# Shaping a nanobody against GreA

The starting design is a nanobody modelled against the strands and C-terminal tail of transcription elongation factor GreA.

Nanobody: QLQLVESGGGLVQAGGSMRLSCAASRNPDIPEMGWHRQAPGKQRELVAKIVLSFIKYADSVKGRFTISRDNTKNTVYLQMNSLKVEDTAVYYCAASTLGRRGFYWGQGTQVTVSS

Target: MSADPRKRLEEEIQALEKELREELPRALKTAAALGDLSENADYQAARERQDLVKARLAQLKQRLADLSLINFDKIPRDRISLGSTVLLLDVDKNEEITYKLVTSEDANVGQGLISTTSPIGRSLLNKREGDTVEVRIPSGVRTFEILRFSTMHDPQN

Structure prediction before any mutation:
Amino acid sequence: MSADPRKRLEEEIQALEKELREELPRALKTAAALGDLSENADYQAARERQDLVKARLAQLKQRLADLSLINFDKIPRDRISLGSTVLLLDVDKNEEITYKLVTSEDANVGQGLISTTSPIGRSLLNKREGDTVEVRIPSGVRTFEILRFSTMHDPQN
Amino acid sequence: QLQLVESGGGLVQAGGSMRLSCAASRNPDIPEMGWHRQAPGKQRELVAKIVLSFIKYADSVKGRFTISRDNTKNTVYLQMNSLKVEDTAVYYCAASTLGRRGFYWGQGTQVTVSS
Repeated sequence: MSADPRKRLEEEIQALEKELREELPRALKTAAALGDLSENADYQAARERQDLVKARLAQLKQRLADLSLINFDKIPRDRISLGSTVLLLDVDKNEEITYKLVTSEDANVGQGLISTTSPIGRSLLNKREGDTVEVRIPSGVRTFEILRFSTMHDPQN
Repeated sequence: QLQLVESGGGLVQAGGSMRLSCAASRNPDIPEMGWHRQAPGKQRELVAKIVLSFIKYADSVKGRFTISRDNTKNTVYLQMNSLKVEDTAVYYCAASTLGRRGFYWGQGTQVTVSS
């Protein structure tokens, strides 16, 4: 799967715009020609899909606009930044864990995607290999050592 | 659930070569893949790993073993050259995913080096 979130968003938007422009109007017209609209299940399903597509498009276009405000040329290559994958040593447990830094919209802690605005994400920004960070979490202070990281400029592993 | 499927292994004469492969199930983001081994009566030990393009080898295999990874297939390889009787062990594929602690393990493949 491509790691380029802008490309994925643009592709999904294009597909949904085509559906809204071409497929759904034809489905509505076809369903309407078959009979009474008040009891026409095909017409109602097409209307519901149309509403869902419109709402989804609005969400995706907002996300694309937010991503377009990010100046990728200014993202550093030598420090942890947005898009970095970071290998950490949990010093207290002597266990390794890997996280990827993403925007808040893309965060999913259960999948290892942490926001740059979260406590752990903020503590990692602009750090390098060998740095130690302390992160306040509900269960106390957790200490991590940064073992390795990639940036969004690196090839995806 | 991440699944790891190992292939390769078997019997080889000392001085010979062998290649192990391990494929991971599709589309998890897998920042670390590697190989560990366990010889009879010994603890499991790291052989080689790739994590975020960083490669580490156990001292006992440096210069003889090469790890590589095909990210498009989520597959890791271990090329073992100049094999010694001491390399005889069960070789296990290991992988770690984002946000999770510990490793997923393969079932292991036997490598036996005869003199």

All structures and outcomes here are computed, not measured. Numbering is sequential along each chain, and residues are the nanobody's unless marked as target.

In CDR2, V51, L52 and F54 cover target T85, L87, R148 and F149. In CDR3, L98 rests against target Y99 and K100, G99 pairs backbones with target T98, and R101 forms salt bridges with target D90 and E95.

## Variant 1

Problem: Which is predicted to bind more tightly, the start or a variant with F to Y at position 54 and S to L at 96?

Solution: The start, by far. The variant has no reliable placement. F54 lay against target R148 while S96 had no steady contact, but either mutation could be responsible.

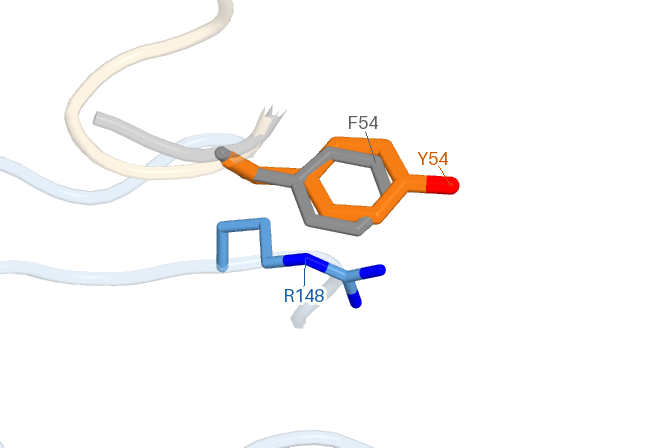
F to Y at 54 near target R148, overlaid on the earlier pose (old side chain gray, new orange, target blue). Here and below, any dashes link polar atoms that lie close in one sampled model; the discussion ignores those that don't recur across predictions.

## Variant 2

Problem: Do N to L at position 27 and G to H at 99 compromise predicted binding?

Solution: Yes, severely. No convincing complex forms. Histidine may crowd the backbone hydrogen bond that glycine made with target T98.

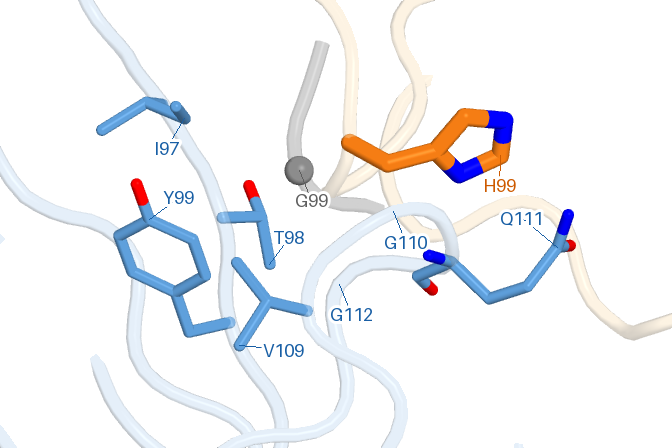
G to H at 99, overlaid near target T98 and Y99.

## Variant 3

Problem: Is V to F at position 51 with L to T at 98 predicted to be affinity-enhancing, affinity-reducing or neutral?

Solution: Strongly affinity-reducing, with docking uncertain. Threonine may poorly replace leucine's packing, or phenylalanine may crowd target L87.

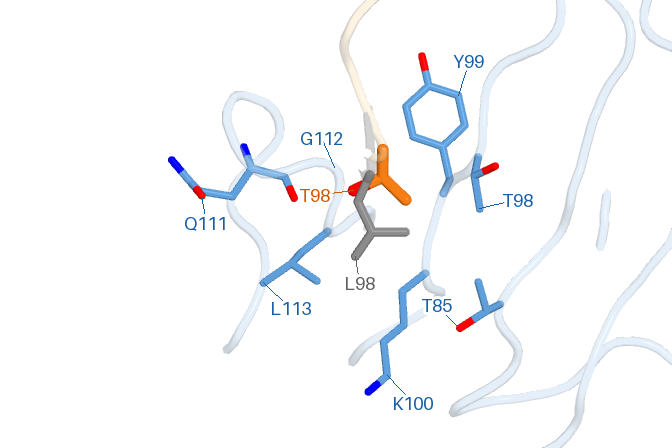
L to T at 98, overlaid near target Y99 and K100.

## Variant 4

Problem: Would skipping L to M at position 52 with L to Y at 98 mean missing a better binder?

Solution: Yes, predicted binding improves, and both carry forward. Y98 keeps leucine's contacts and adds a hydrogen bond to target T85. M52 trades target V86 for S150 and gains a backbone hydrogen bond with target N157. Either could help.

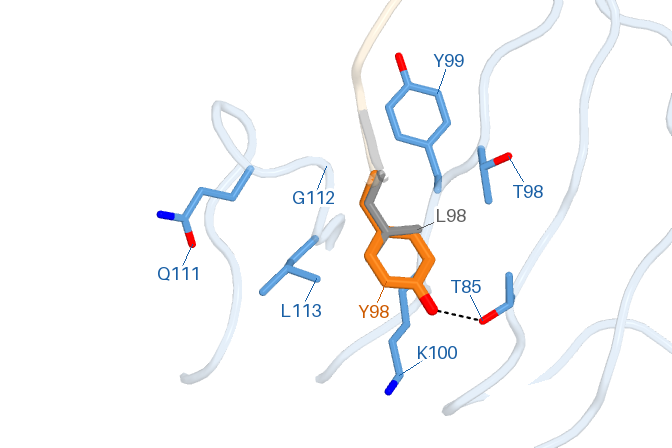
L to Y at 98 beside target T85 and K100.

## Variant 5

Problem: Which should bind more tightly, the best design so far or its variant with M to G at position 52 and R to K at 101?

Solution: Predictions heavily favor the former; the variant finds no dependable pose. Glycine removes methionine's packing, and lysine, though still positive, may bridge target D90 and E95 less well.

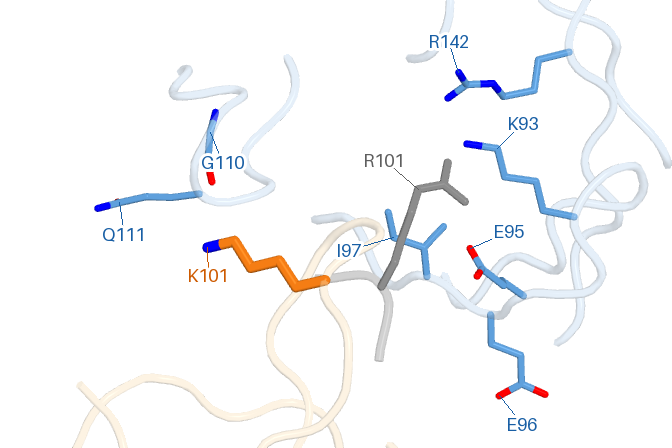
R to K at 101, overlaid near target E95 and I97.

## Variant 6

Problem: Do T to S at position 97 and G to I at 99 weaken modelled binding?

Solution: Yes, greatly, leaving the placement unresolved. T97 only grazed target T98, so suspicion falls on branched isoleucine obstructing the backbone pairing.

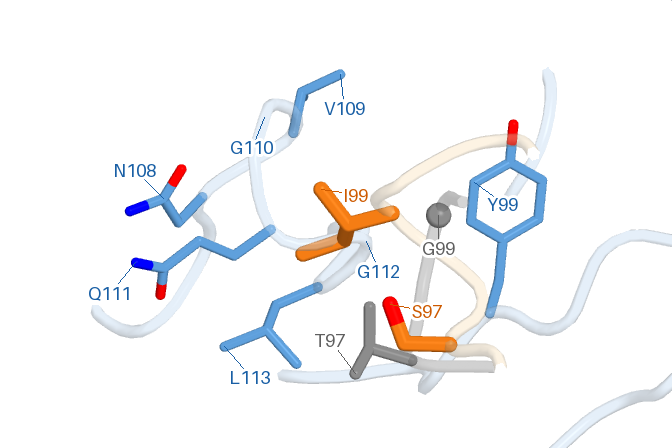
G to I at 99 and T to S at 97, overlaid near target Y99.

## Variant 7

Problem: How does F to L at position 54 with R to Q at 100 classify: enhancing, reducing or neutral?

Solution: Sharply reducing for predicted affinity. The contacts don't explain it: L54 still meets target R148, and Q100 still brushes target E96 and I97.

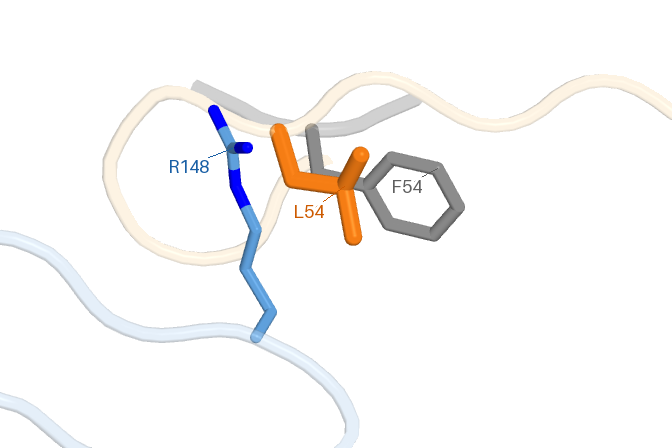
F to L at 54 beside target R148.

## Variant 8

Problem: Would dropping V to I at position 51 with M to S at 52 forfeit a better binder?

Solution: No, predicted binding falls steeply. I51 retains target L87, but small, polar serine scarcely reaches the surface methionine covered, the likelier cause.

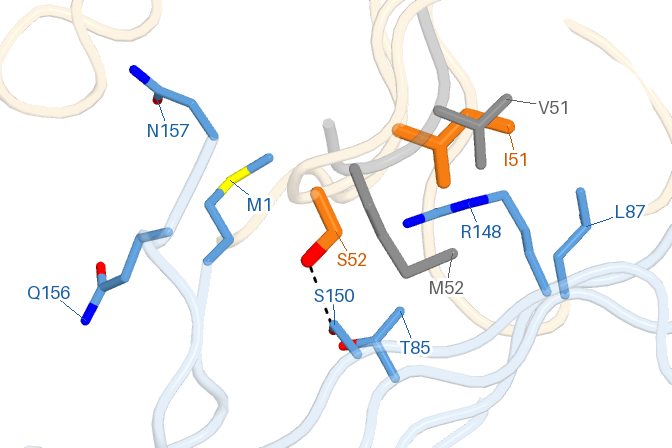
M to S at 52 and V to I at 51 near target T85 and L87.

## Variant 9

Problem: Compare D to L at position 29 plus Y to P at 98 with the best design so far: which is modelled as tighter?

Solution: The existing design. L29 touches target K100 but cannot keep aspartate's salt bridge to it. Proline loses the hydrogen bond to target T85 and much of tyrosine's packing.

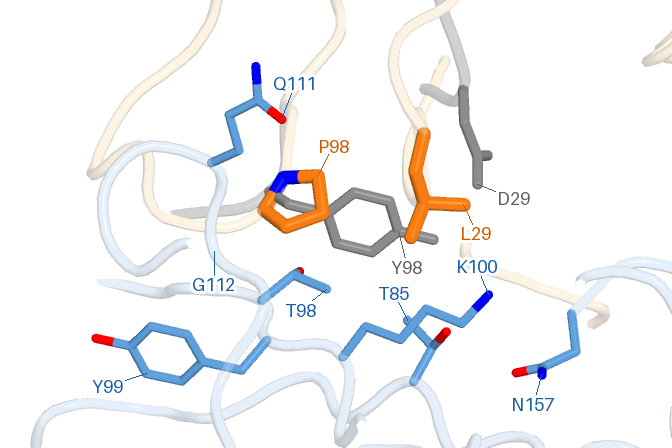
Y to P at 98 and D to L at 29 near target T85 and K100.

## Variant 10

Problem: Do S to Q at position 53 and K to D at 56 compromise predicted binding?

Solution: No, they strengthen it, and both are kept. The longer Q53 hydrogen-bonds to target D154, while the charge reversal gives D56 a salt bridge with target R148. Both plausibly contribute.

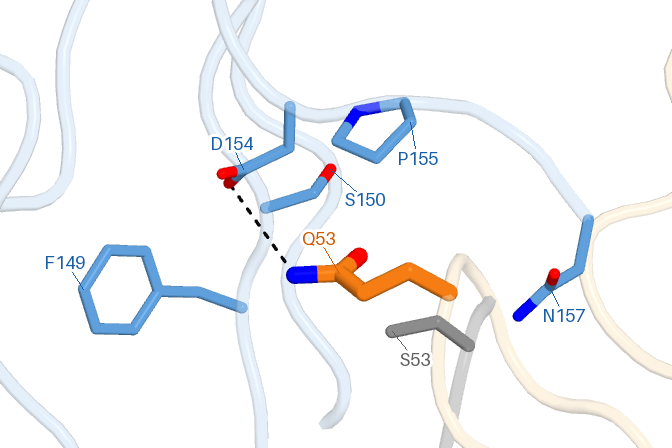
S to Q at 53 beside target D154 and N157.

## Variant 11

Problem: Does D to Y at position 56 with G to L at 99 enhance, reduce or preserve computed affinity?

Solution: It reduces it drastically, and no trustworthy pose emerges. Tyrosine lacks the charge that paired with target R148, and leucine may block the close backbone approach.

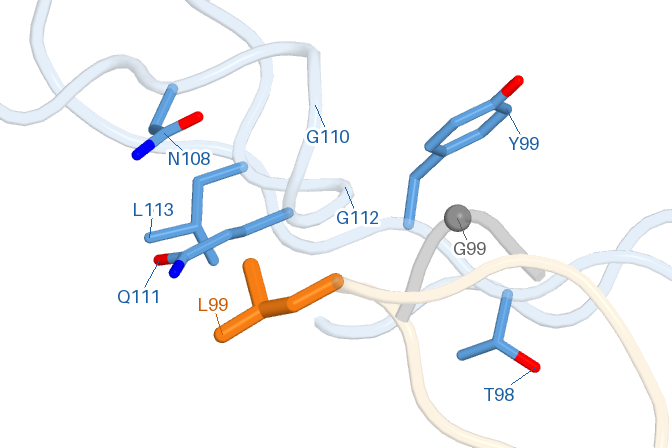
G to L at 99, overlaid near target T98 and Y99.

## Variant 12

Problem: Would discarding M to L at position 52 with F to Y at 54 mean overlooking a better binder?

Solution: No, expected binding is far weaker, although Y54 hydrogen-bonds to target E129. L52 loses target L87, S150 and N157, suggesting flexible methionine fits better. D29's salt bridge also disappears.

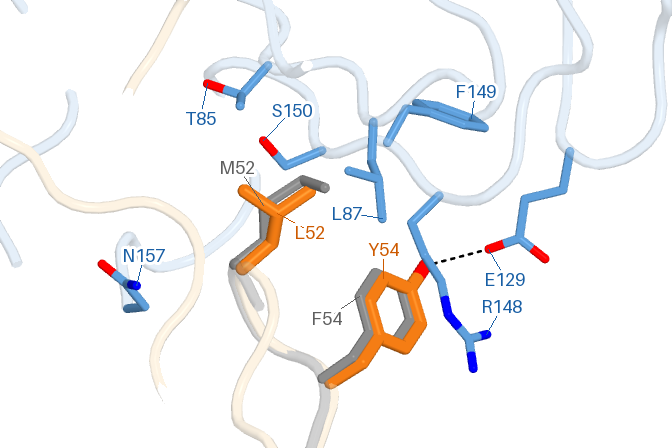
M to L at 52 and F to Y at 54 near target E129 and R148.

## Variant 13

Problem: Which is predicted to hold tighter, the best design so far or its variant with P to R at position 31 and Y to F at 98?

Solution: The former, by a wide margin. R31 hydrogen-bonds to target T98, but F98 lacks the hydroxyl for target T85. The pose shifts, and D29 parts from target K100.

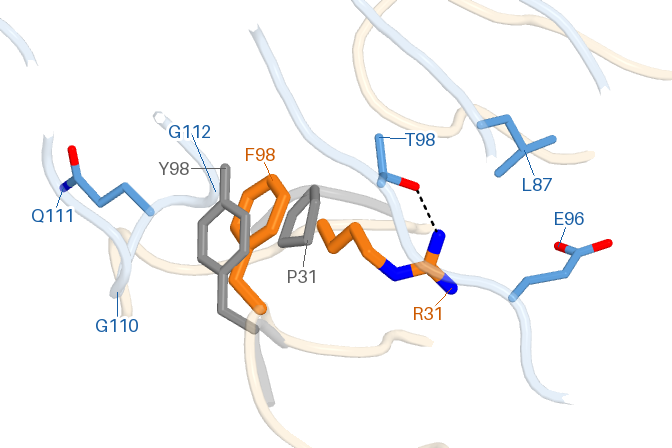
Y to F at 98 and P to R at 31 near target T98, with the old binder overlaid on the new pose.

## Variant 14

Problem: Do D to N at position 29 and G to A at 102 impair modelled binding?

Solution: No, it stays about the same, and neither is adopted. The salt bridge to target K100 and a glancing contact with target E96 vanish, suggesting both are dispensable, though new contacts with target Q156 may compensate.

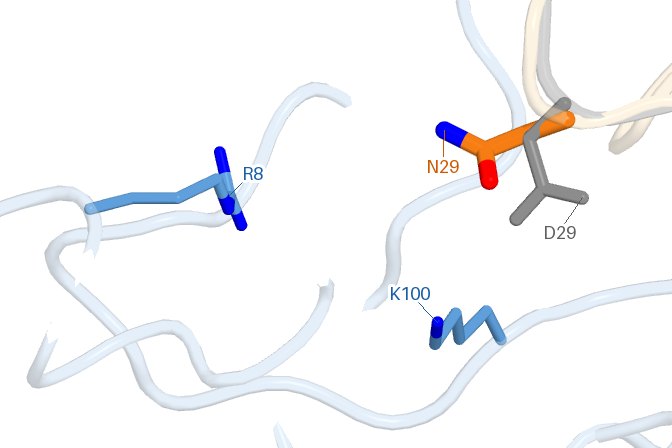
D to N at 29 with target R8 and K100.

## Variant 15

Problem: Is V to Q at position 51 with S to G at 96 predicted to be affinity-enhancing, affinity-reducing or neutral?

Solution: Affinity-enhancing, so both stay. Valine had come to only skim target L87, whereas glutamine's amide hydrogen-bonds to target R148. G96 makes no steady contact but might help the loop settle.

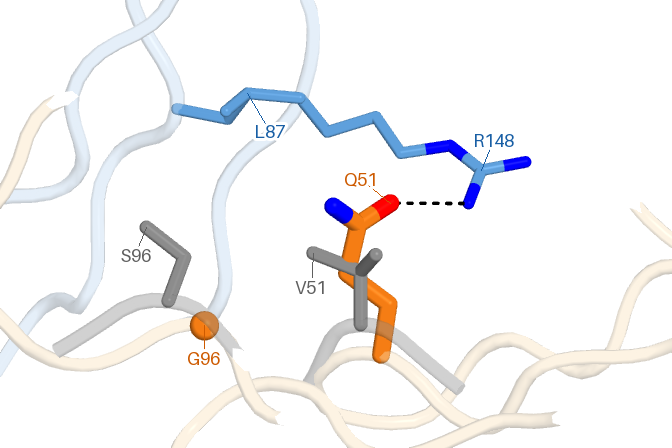
V to Q at 51 and S to G at 96 with target L87 and R148.

## What GreA wants

The overall best carries Q51, M52, Q53, D56, G96 and Y98. It is predicted to bind far better than the start, with a confidently modelled interface.

Final design: QLQLVESGGGLVQAGGSMRLSCAASRNPDIPEMGWHRQAPGKQRELVAKIQMQFIDYADSVKGRFTISRDNTKNTVYLQMNSLKVEDTAVYYCAAGTYGRRGFYWGQGTQVTVSS

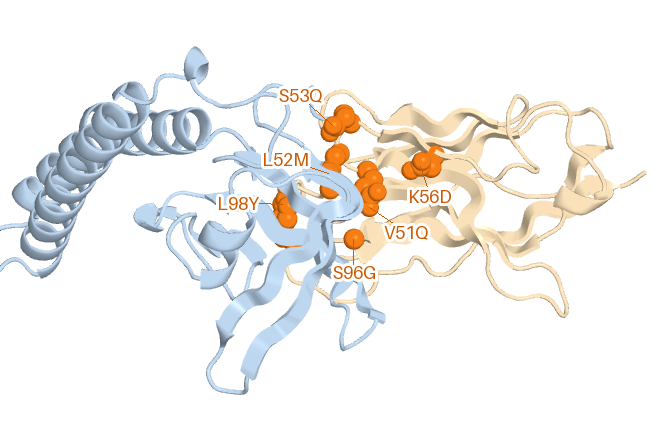
The final complex, target pale blue and nanobody pale orange, with mutated side chains as orange spheres.

Mutations came in pairs, so individual preferences are inferences. In CDR2, predictions favor flexible, hydrophobic M52 across target T85, L87 and F149, with polar Q53 reaching target D154. They favor surrounding target R148 with an amide at 51, phenylalanine at 54 and an acid at 56. In CDR3, they favor tyrosine at 98 for packing and hydrogen bonding, glycine at 99 for backbone pairing, and arginine at 101 facing target D90 and E95. They argue against bulk at 99, small residues at 52 or 98, and replacing F54.